Shaping a minibinder against the tail terminator protein

This site on the tail terminator protein poses a problem of mixed chemistry. Its strands expose nonpolar side chains among small polar groups and stretches of backbone, with arginines and glutamates close by. A binder has to cover the nonpolar surface while leaving the polar groups either a partner or access to water. The starting design is a 72-residue minibinder that meets the site with two helices and the loop between them.

Target sequence: MAVNPYSGLNKALMQGVKDSPLALPYAVENAPFNKPTDQSPWAKAFVLMNQPSVATLGAEGQDAHDGILQIDLNYPLNTGEAAVTAKADELSDFFKAGKRLAHSGVELTVASCGRSRGREVDGWYRVSMTVTWFARVSRN

Starting binder sequence: SRLARKMRMLRFLKAKLEHFARVGKEAEKWLKEAIEKGQPKSDIRFWRKLVNTIKSFYNNTMKKYIEVAAEP

Computed backbone of the complex, before any changes:
């Protein structure tokens, strides 16, 4: 199978979300999702990918890729912040700097994982997690 | 064909630019709110870093879009 860097990187990140202690139903970009109606927590995960740059020249060289995996945690309003804080801590530990994620012959490395304060958005208490990452991928 | 491949690349890059614009606008809203409400410096720094990163992604992608559009 020929290496496809955009698909492989996306699959590595999404597999990382699946393997993480998120353990909530989550929406992904451009796919249907039914938000819980019973005030159960839920999340949204999406990827932003930078334009790649040349790391080594030539057809047999490598490109440098970097981007963001964002995970928005949505918890019910007026129930305190202990649950979402515990979840954010678990995710920060899983997505710690140096964590490696791989899929389809492509590997990326987590550079950092930060979080926002909780805020009210569309009837939910939302905490945003921003995971930055980078990879070197062979050019085809 | 060469033209078909070029147009597919331009459509792909345009979709990325639109995505960065949407997420970037939302991050700018939260940065502005954090500043206006006097939230802690760490929260302002989180949003500012996100805004600046998305702007960088946008600019790099726009540069590539212009390069591809200019190809014969």
């Amino acid at each position: 199978m020929a290496v496809n860097p955009y698909s492989g990187l996306n699959k590595a990140l999404m597999q990382g979300v699946k393997d993480s202690p998120l353990a909530l139903p989550y929406a992904v970009e451009n796919a249907p999702f039914n938000k819980p109606t019973d005030q159960s927590p839920w999340a949204k995960a999406f990827v932003l990918m930078n334009q790649p740059s040349v790391a080594t020249l030539g057809a047999e060289g490598q490109d440098a890729h970097d981007g963001i995996l964002q995970i928005d945690l949505n918890y019910p309003l007026n129930t305190g912040e202990a649950a979402v804080t515990a979840k954010a801590d678990e995710l920060s530990d899983f997505f710690k700097a140096g964590k490696r994620l791989a899929h389809s012959g492509v590997e990326l490395t987590v550079a950092s994982c930060g979080r926002s304060r909780g805020r009210e958005v569309d009837g939910w208490y939302r905490v945003s997690m921003t995971v930055t990452w980078f990879a070197r991928v062979s050019r085809n | 064909s060469r033209l078909a491949r070029k147009m597919r690349m331009l459509r792909f890059l345009k979709a990325k630019l639109e995505h960065f614009a949407r997420v970037g606008k939302e991050a700018e809203k939260w940065l502005k709110e954090a500043i206006e409400k006097g939230q802690p410096k760490s929260d302002i720094r989180f949003w500012r870093k996100l805004v600046n990163t998305i702007k960088s992604f946008y600019n790099n992608t726009m540069k590539k879009y212009i390069e591809v559009a200019a190809e014969p």

All structures and changes in binding described here come from computation, not from laboratory measurement. Each round mutates the working design, meaning the best binder so far, and is judged against it.

1. With histidine 19 to lysine and phenylalanine 57 to lysine introduced, the binder's predicted affinity falls sharply. Beforehand, His19 in the first helix hydrogen-bonds to target Glu29 and touches Leu48, while Phe57 in the second covers target Leu48, Met49, Asn50, Gly67 and Ile68. The variant cannot be placed reliably on the target. A charge probably suits that largely nonpolar patch poorly, although this round cannot separate the two mutations.

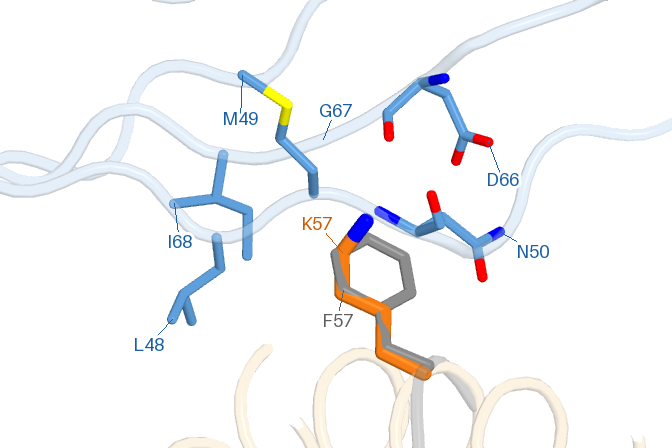
Phenylalanine 57 to lysine, overlaid on the earlier pose near target Leu48, Met49 and Ile68, with the old side chain gray, the new one orange and target residues blue. Throughout, dashed lines are the polar contacts of just the one model drawn; some don't hold up in repeat predictions, and the text doesn't count them.

2. Under phenylalanine 20 to tryptophan and glutamine 39 to leucine, the computed affinity of this binder moves steeply downward. Phe20 in the first helix rests on target Leu48, and Gln39 in the loop lies against target Arg117. No dependable complex emerges for the variant, so the cause could be the bulkier ring, the nonpolar leucine beside a charge, or both.

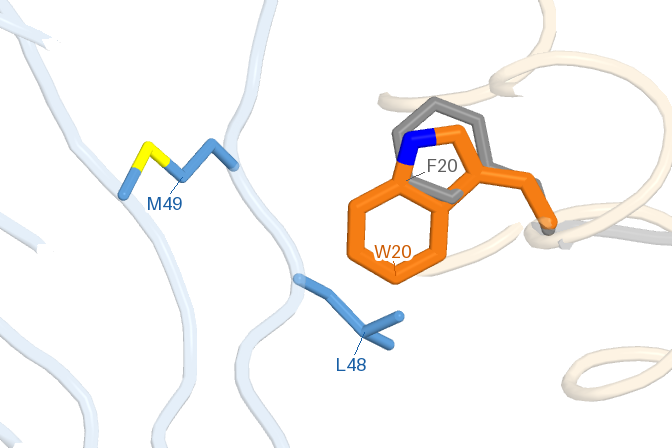
Phenylalanine 20 to tryptophan, overlaid on the earlier pose beside target Leu48 and Met49.

3. Aspartate 43 to asparagine in the binder is expected to lower affinity greatly. Asp43, in the second helix, lies against target Arg117, and the variant has no well-defined binding mode. Asparagine keeps the shape but removes the charge, which suggests that this design depends on a negative charge near that arginine.

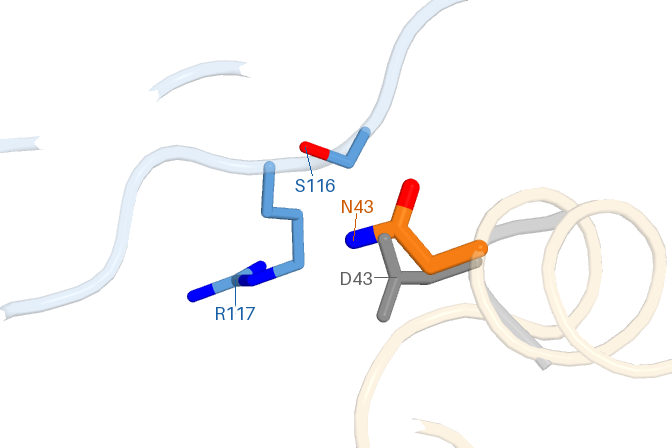
Aspartate 43 to asparagine, superimposed on the earlier pose by target Ser116 and Arg117.

4. Under asparagine 60 to tyrosine, modelled affinity goes down a long way. Asn60 in the second helix hydrogen-bonds to target Asn50. The variant's placement is uncertain, but a long aromatic side chain is unlikely to reproduce the bond made by a short amide.

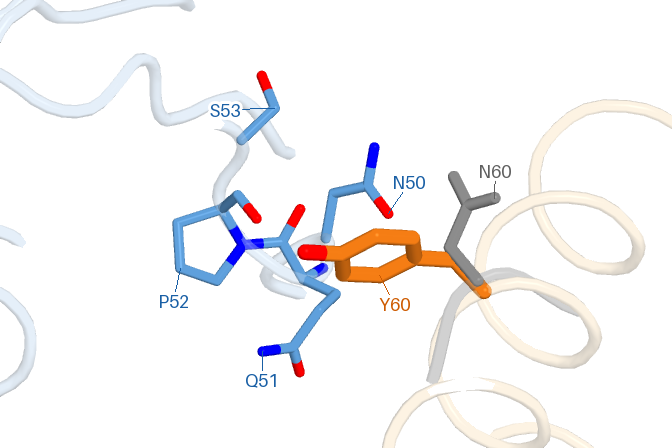
Asparagine 60 to tyrosine, overlaid on the earlier pose near target Asn50, Gln51 and Ser53.

5. Carrying isoleucine 54 to alanine and phenylalanine 57 to lysine, the modelled complex appears far less stable than that of the working design. Both original residues sit in the second helix and touch target Leu48. No convincing arrangement is found without them, plausibly because together the mutations strip nonpolar cover from that leucine.

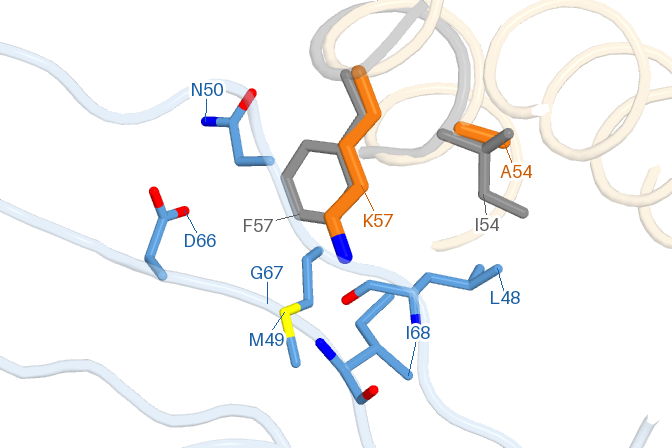
Isoleucine 54 to alanine and phenylalanine 57 to lysine, set on the earlier pose by target Leu48 and Ile68.

6. The variant with phenylalanine 20 to tryptophan and glutamine 39 to tryptophan is predicted to be a much weaker binder than the working design. Trp20 touches target Met49 instead of Leu48, while Trp39 still meets target Arg117. Binder Lys16 also moves its hydrogen bond from the target's Met49 backbone to Gln51. Both variants containing Trp20 fare badly, hinting that it is too large, but neither tests it alone.

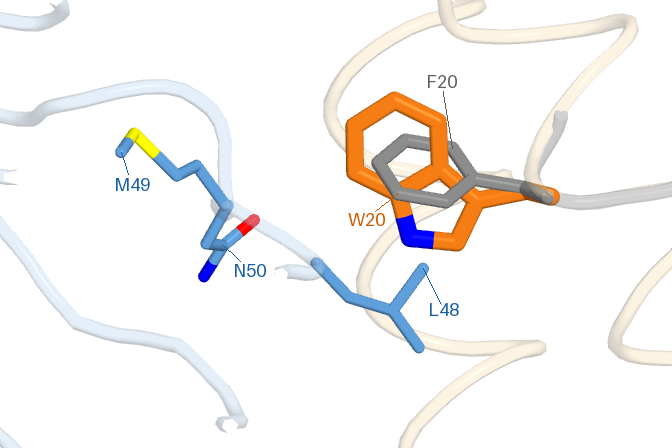
Phenylalanine 20 to tryptophan, with target Leu48, Met49 and Asn50.

7. With glutamine 39 to aspartate introduced, the binder's predicted affinity rises. Where Gln39 simply lies against target Arg117, Asp39 forms a salt bridge, and binder Leu50 gains a contact with target Thr130. Pairing a carboxylate with the positive guanidinium group is the likely benefit. The mutation is carried forward into the working design.

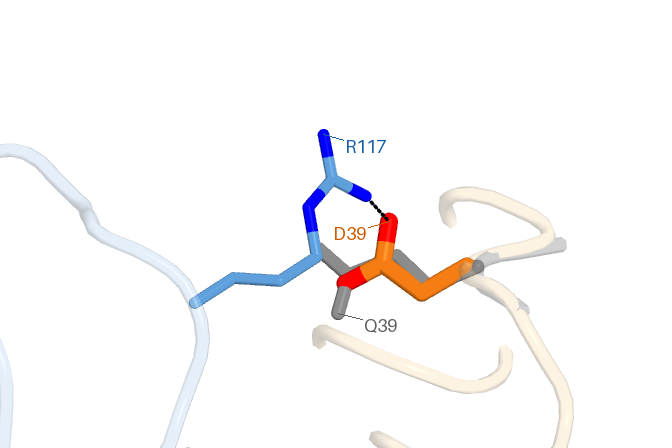
Glutamine 39 to aspartate, with target Arg117.

8. Under phenylalanine 46 to tyrosine, this binder's computed affinity moves sharply downward. Binder Phe46, in the second helix, lies across target Gly114, Arg115, Ser116, Ser128 and Thr130. Tyrosine keeps most of this packing and adds hydrogen bonds to Thr130 and the Ser128 backbone. However, binder Leu50 loses target Thr130, and binder Phe57 loses target Met49. Accommodating the hydroxyl may cost more in packing and lost hydration than its bonds repay.

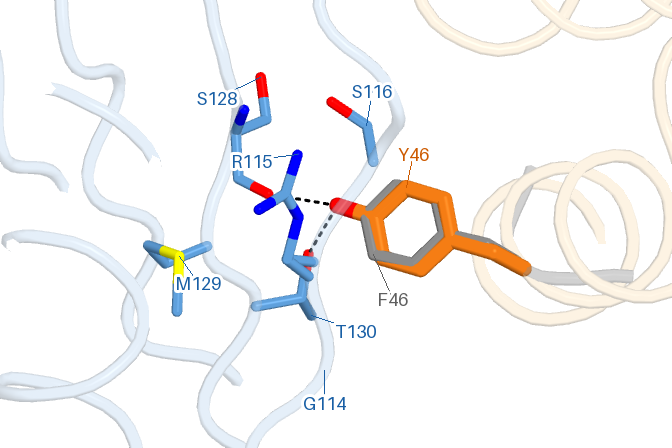
Phenylalanine 46 to tyrosine, with target Gly114, Ser116, Ser128 and Thr130.

9. Leucine 13 to tyrosine in the binder is expected to leave affinity essentially intact. Either side chain only grazes target Gln51 from the first helix, so there is probably little interaction to gain or lose. The working design keeps Leu13.

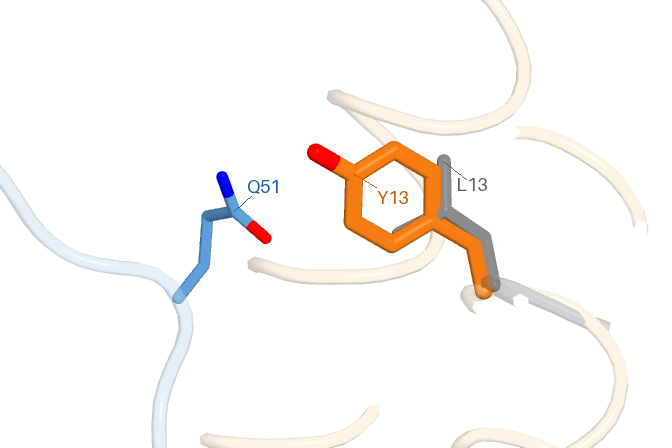
Leucine 13 to tyrosine, with target Gln51.

10. Under asparagine 60 to tyrosine, now alongside Asp39, predicted affinity again goes down steeply. Tyr60 gives up the hydrogen bond to target Asn50 and leans on Gln51 and Ser53. Binder Lys16 gains a hydrogen bond to target Gln51 and Asp39 adds packing against target Arg117, but binder Leu50 and Phe57 lose target Thr130 and Met49, respectively. The new contacts apparently fail to replace the old ones.

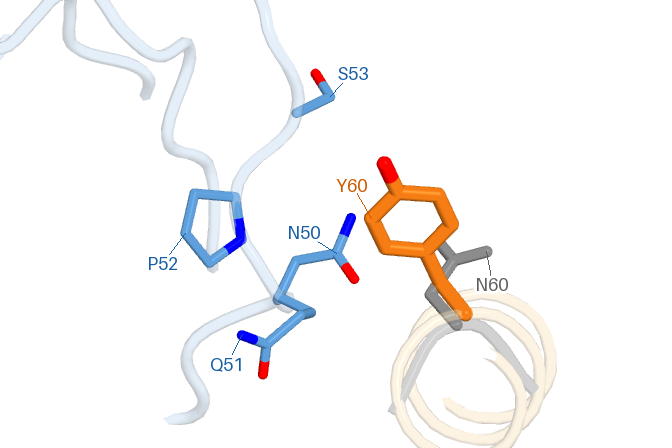
Asparagine 60 to tyrosine, with target Asn50, Gln51 and Ser53.

11. Carrying lysine 64 to histidine, the computed complex appears much less stable than that of the working design. Both residues touch target Gln51 from the second helix, and histidine adds a hydrogen bond to it. Binder Asp39 gains packing against target Arg117, while Leu50 parts from target Thr130. These small shifts do not readily explain so large a drop.

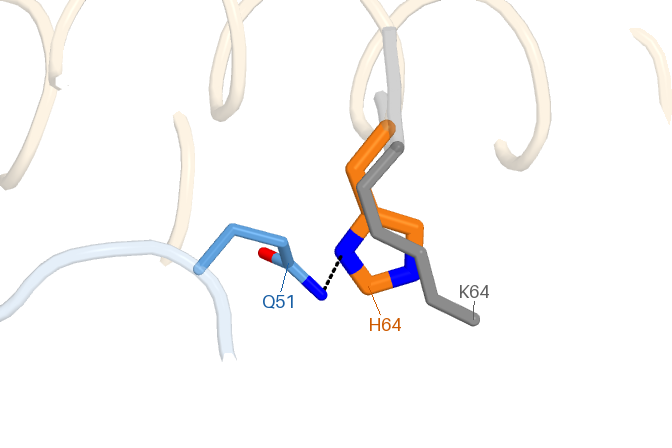
Lysine 64 to histidine, with target Gln51.

12. The variant with lysine 16 to isoleucine and phenylalanine 46 to tyrosine, set against the working design, is a far weaker binder in the prediction. No reliable complex is obtained. Isoleucine cannot make the hydrogen bond that Lys16, in the first helix, donates to the backbone of target Met49. Yet Tyr46 is damaging alone in round 8, so the isoleucine's share is unknown.

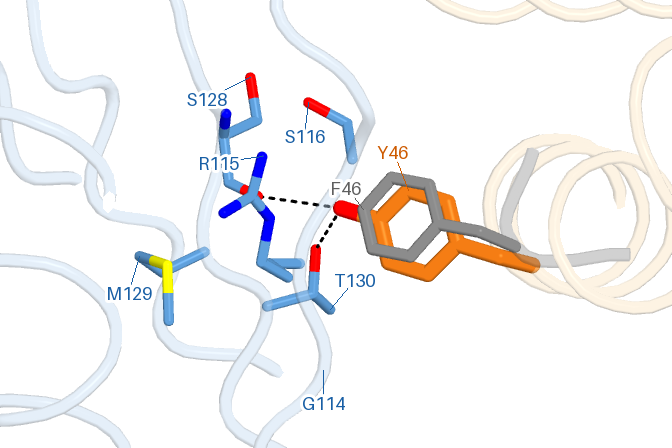
Phenylalanine 46 to tyrosine, near target Gly114, Arg115, Ser128 and Thr130.

13. With phenylalanine 46 to serine and lysine 64 to isoleucine introduced, modelled affinity falls heavily. The binder's position becomes uncertain. Serine is presumably too small to cover the target from Gly114 across to Thr130 as the ring does, and isoleucine puts a branched hydrocarbon where Lys64 meets the polar target Gln51. Either could contribute.

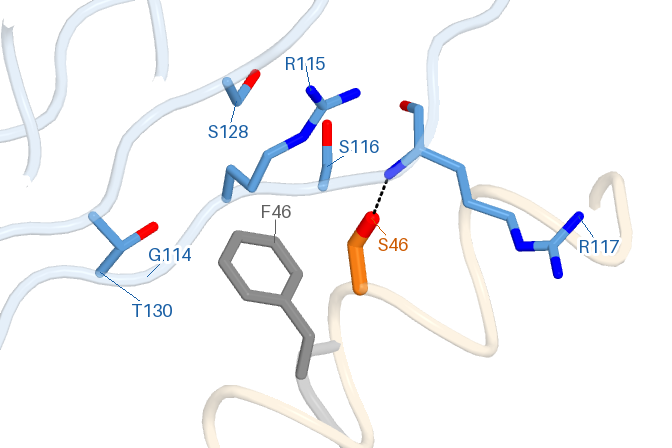
Phenylalanine 46 to serine, with target Gly114, Ser116, Ser128 and Thr130.

14. Under aspartate 39 to serine and phenylalanine 57 to arginine, the binder's expected affinity moves far downward. The pair removes the charge that bridges to target Arg117 and brings a positive group to the patch around target Leu48 and Ile68. Both are plausible liabilities, and there is no trustworthy bound structure to help distinguish them.

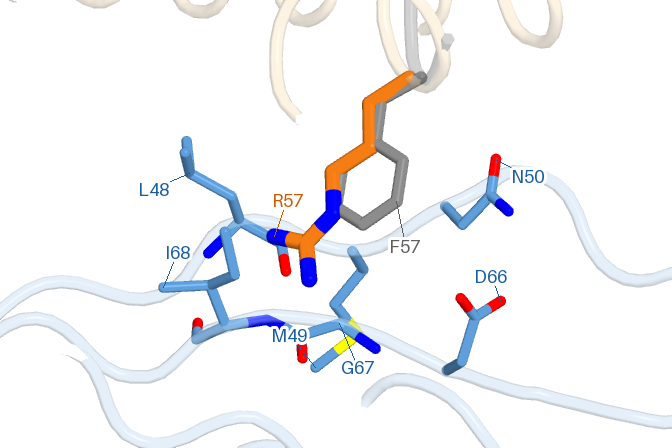
Phenylalanine 57 to arginine, superimposed on the earlier pose near target Leu48, Met49 and Ile68.

15. Phenylalanine 20 to leucine in the binder is expected to leave affinity about the same. Leucine keeps the contact with target Leu48, and binder Lys16 gains a hydrogen bond to the backbone of target Asn50. A moderately sized nonpolar side chain seems sufficient here, aromatic or not. With no clear gain, Phe20 stays.

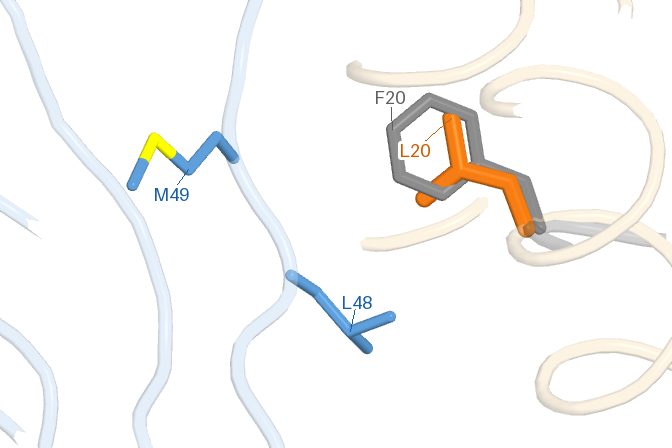
Phenylalanine 20 to leucine, with target Leu48 and Met49.

16. Under lysine 16 to glutamate and lysine 64 to arginine, predicted affinity holds steady. Glu16 loses the backbone hydrogen bond to target Met49 and scarcely reaches that residue. Arg64 keeps the contact with target Gln51, which binder Asn60 now also touches, while binder Leu50 loses target Thr130. Neither lost contact seems indispensable, although the mutations could offset each other. The pair is not adopted.

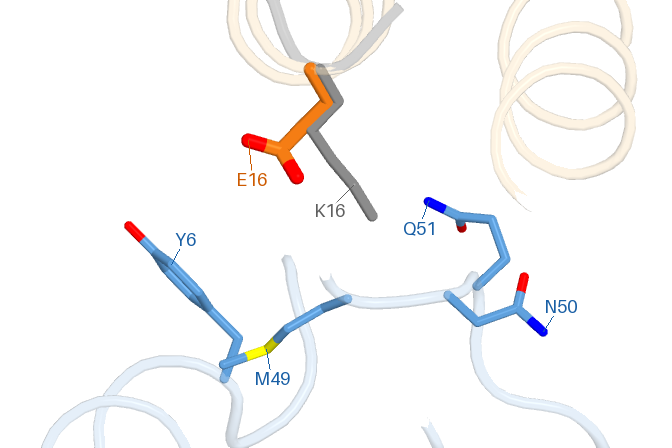
Lysine 16 to glutamate, with target Tyr6, Met49 and Gln51.

17. Carrying histidine 19 to lysine and aspartate 43 to asparagine, the modelled complex appears more stable than that of the working design. His19 by this stage touches only target Leu48. Lys19 keeps that contact, forms a salt bridge with target Glu29 and hydrogen-bonds to the Val47 backbone. Asn43 still lies against target Arg117 and adds a hydrogen bond to its backbone. Both mutations are kept, and neither can take sole credit. Asn43 may be acceptable now, unlike in round 3, because Asp39 supplies the negative charge. The result also points to Lys57 as the likelier problem in round 1.

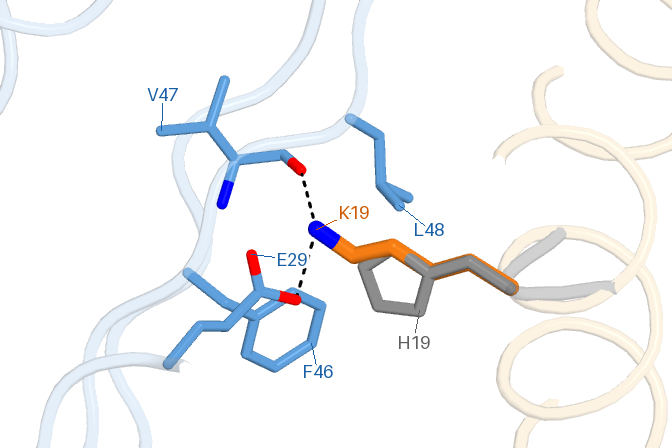
Histidine 19 to lysine, with target Glu29, Val47 and Leu48.

18. The variant with asparagine 43 to proline and phenylalanine 57 to histidine is predicted to bind far more weakly than the working design. It cannot be positioned with confidence. Proline lacks the amide that can bond to the backbone of target Arg117 and may distort the second helix, while histidine offers target Leu48 and Ile68 a smaller, more polar ring. Neither is retained.

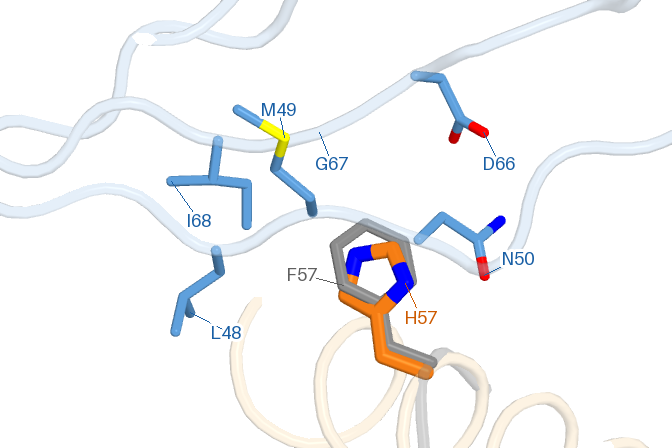
Phenylalanine 57 to histidine, overlaid on the earlier pose by target Leu48, Met49 and Ile68.

The best design overall comes from round 17 and combines histidine 19 to lysine, glutamine 39 to aspartate and aspartate 43 to asparagine. Its interface is modelled with confidence, and it is predicted to bind far better than the starting design.

Final binder sequence: SRLARKMRMLRFLKAKLEKFARVGKEAEKWLKEAIEKGDPKSNIRFWRKLVNTIKSFYNNTMKKYIEVAAEP

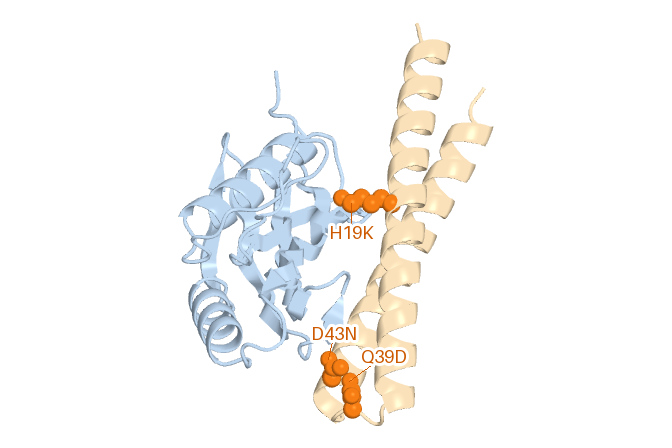
The whole final complex, with the target pale blue, the binder pale orange and the side chains that differ from the start as orange spheres.

For this target, the predictions favor a nonpolar center with well-matched polar groups around it. Binder Phe57 covers the patch at target Leu48 and Ile68, supported by Val23, Thr53, Ile54 and either phenylalanine or leucine at position 20. Binder Phe46 covers the small target residues Gly114, Ser116, Ser128 and Thr130, where even an added hydroxyl is disfavored. Binder Trp30 and Trp47 extend the packing to target Arg119, though no round tests them.

Around this center, the predictions favor aspartate at binder position 39 to pair with target Arg117. With that in place, they favor the combination of lysine at 19, reaching target Glu29, and asparagine at 43, bonding to the Arg117 backbone. Position 60 does better with asparagine than tyrosine, and position 64 appears to suit a long, positive side chain. The changes to avoid are removing the only negative charge beside target Arg117 and, on the evidence of paired mutations alone, placing polar or charged residues at 57 or tryptophan at 20. An extra hydrogen bond is not enough to recommend a mutation, since both Tyr46 and His64 add such bonds while predicted affinity falls sharply.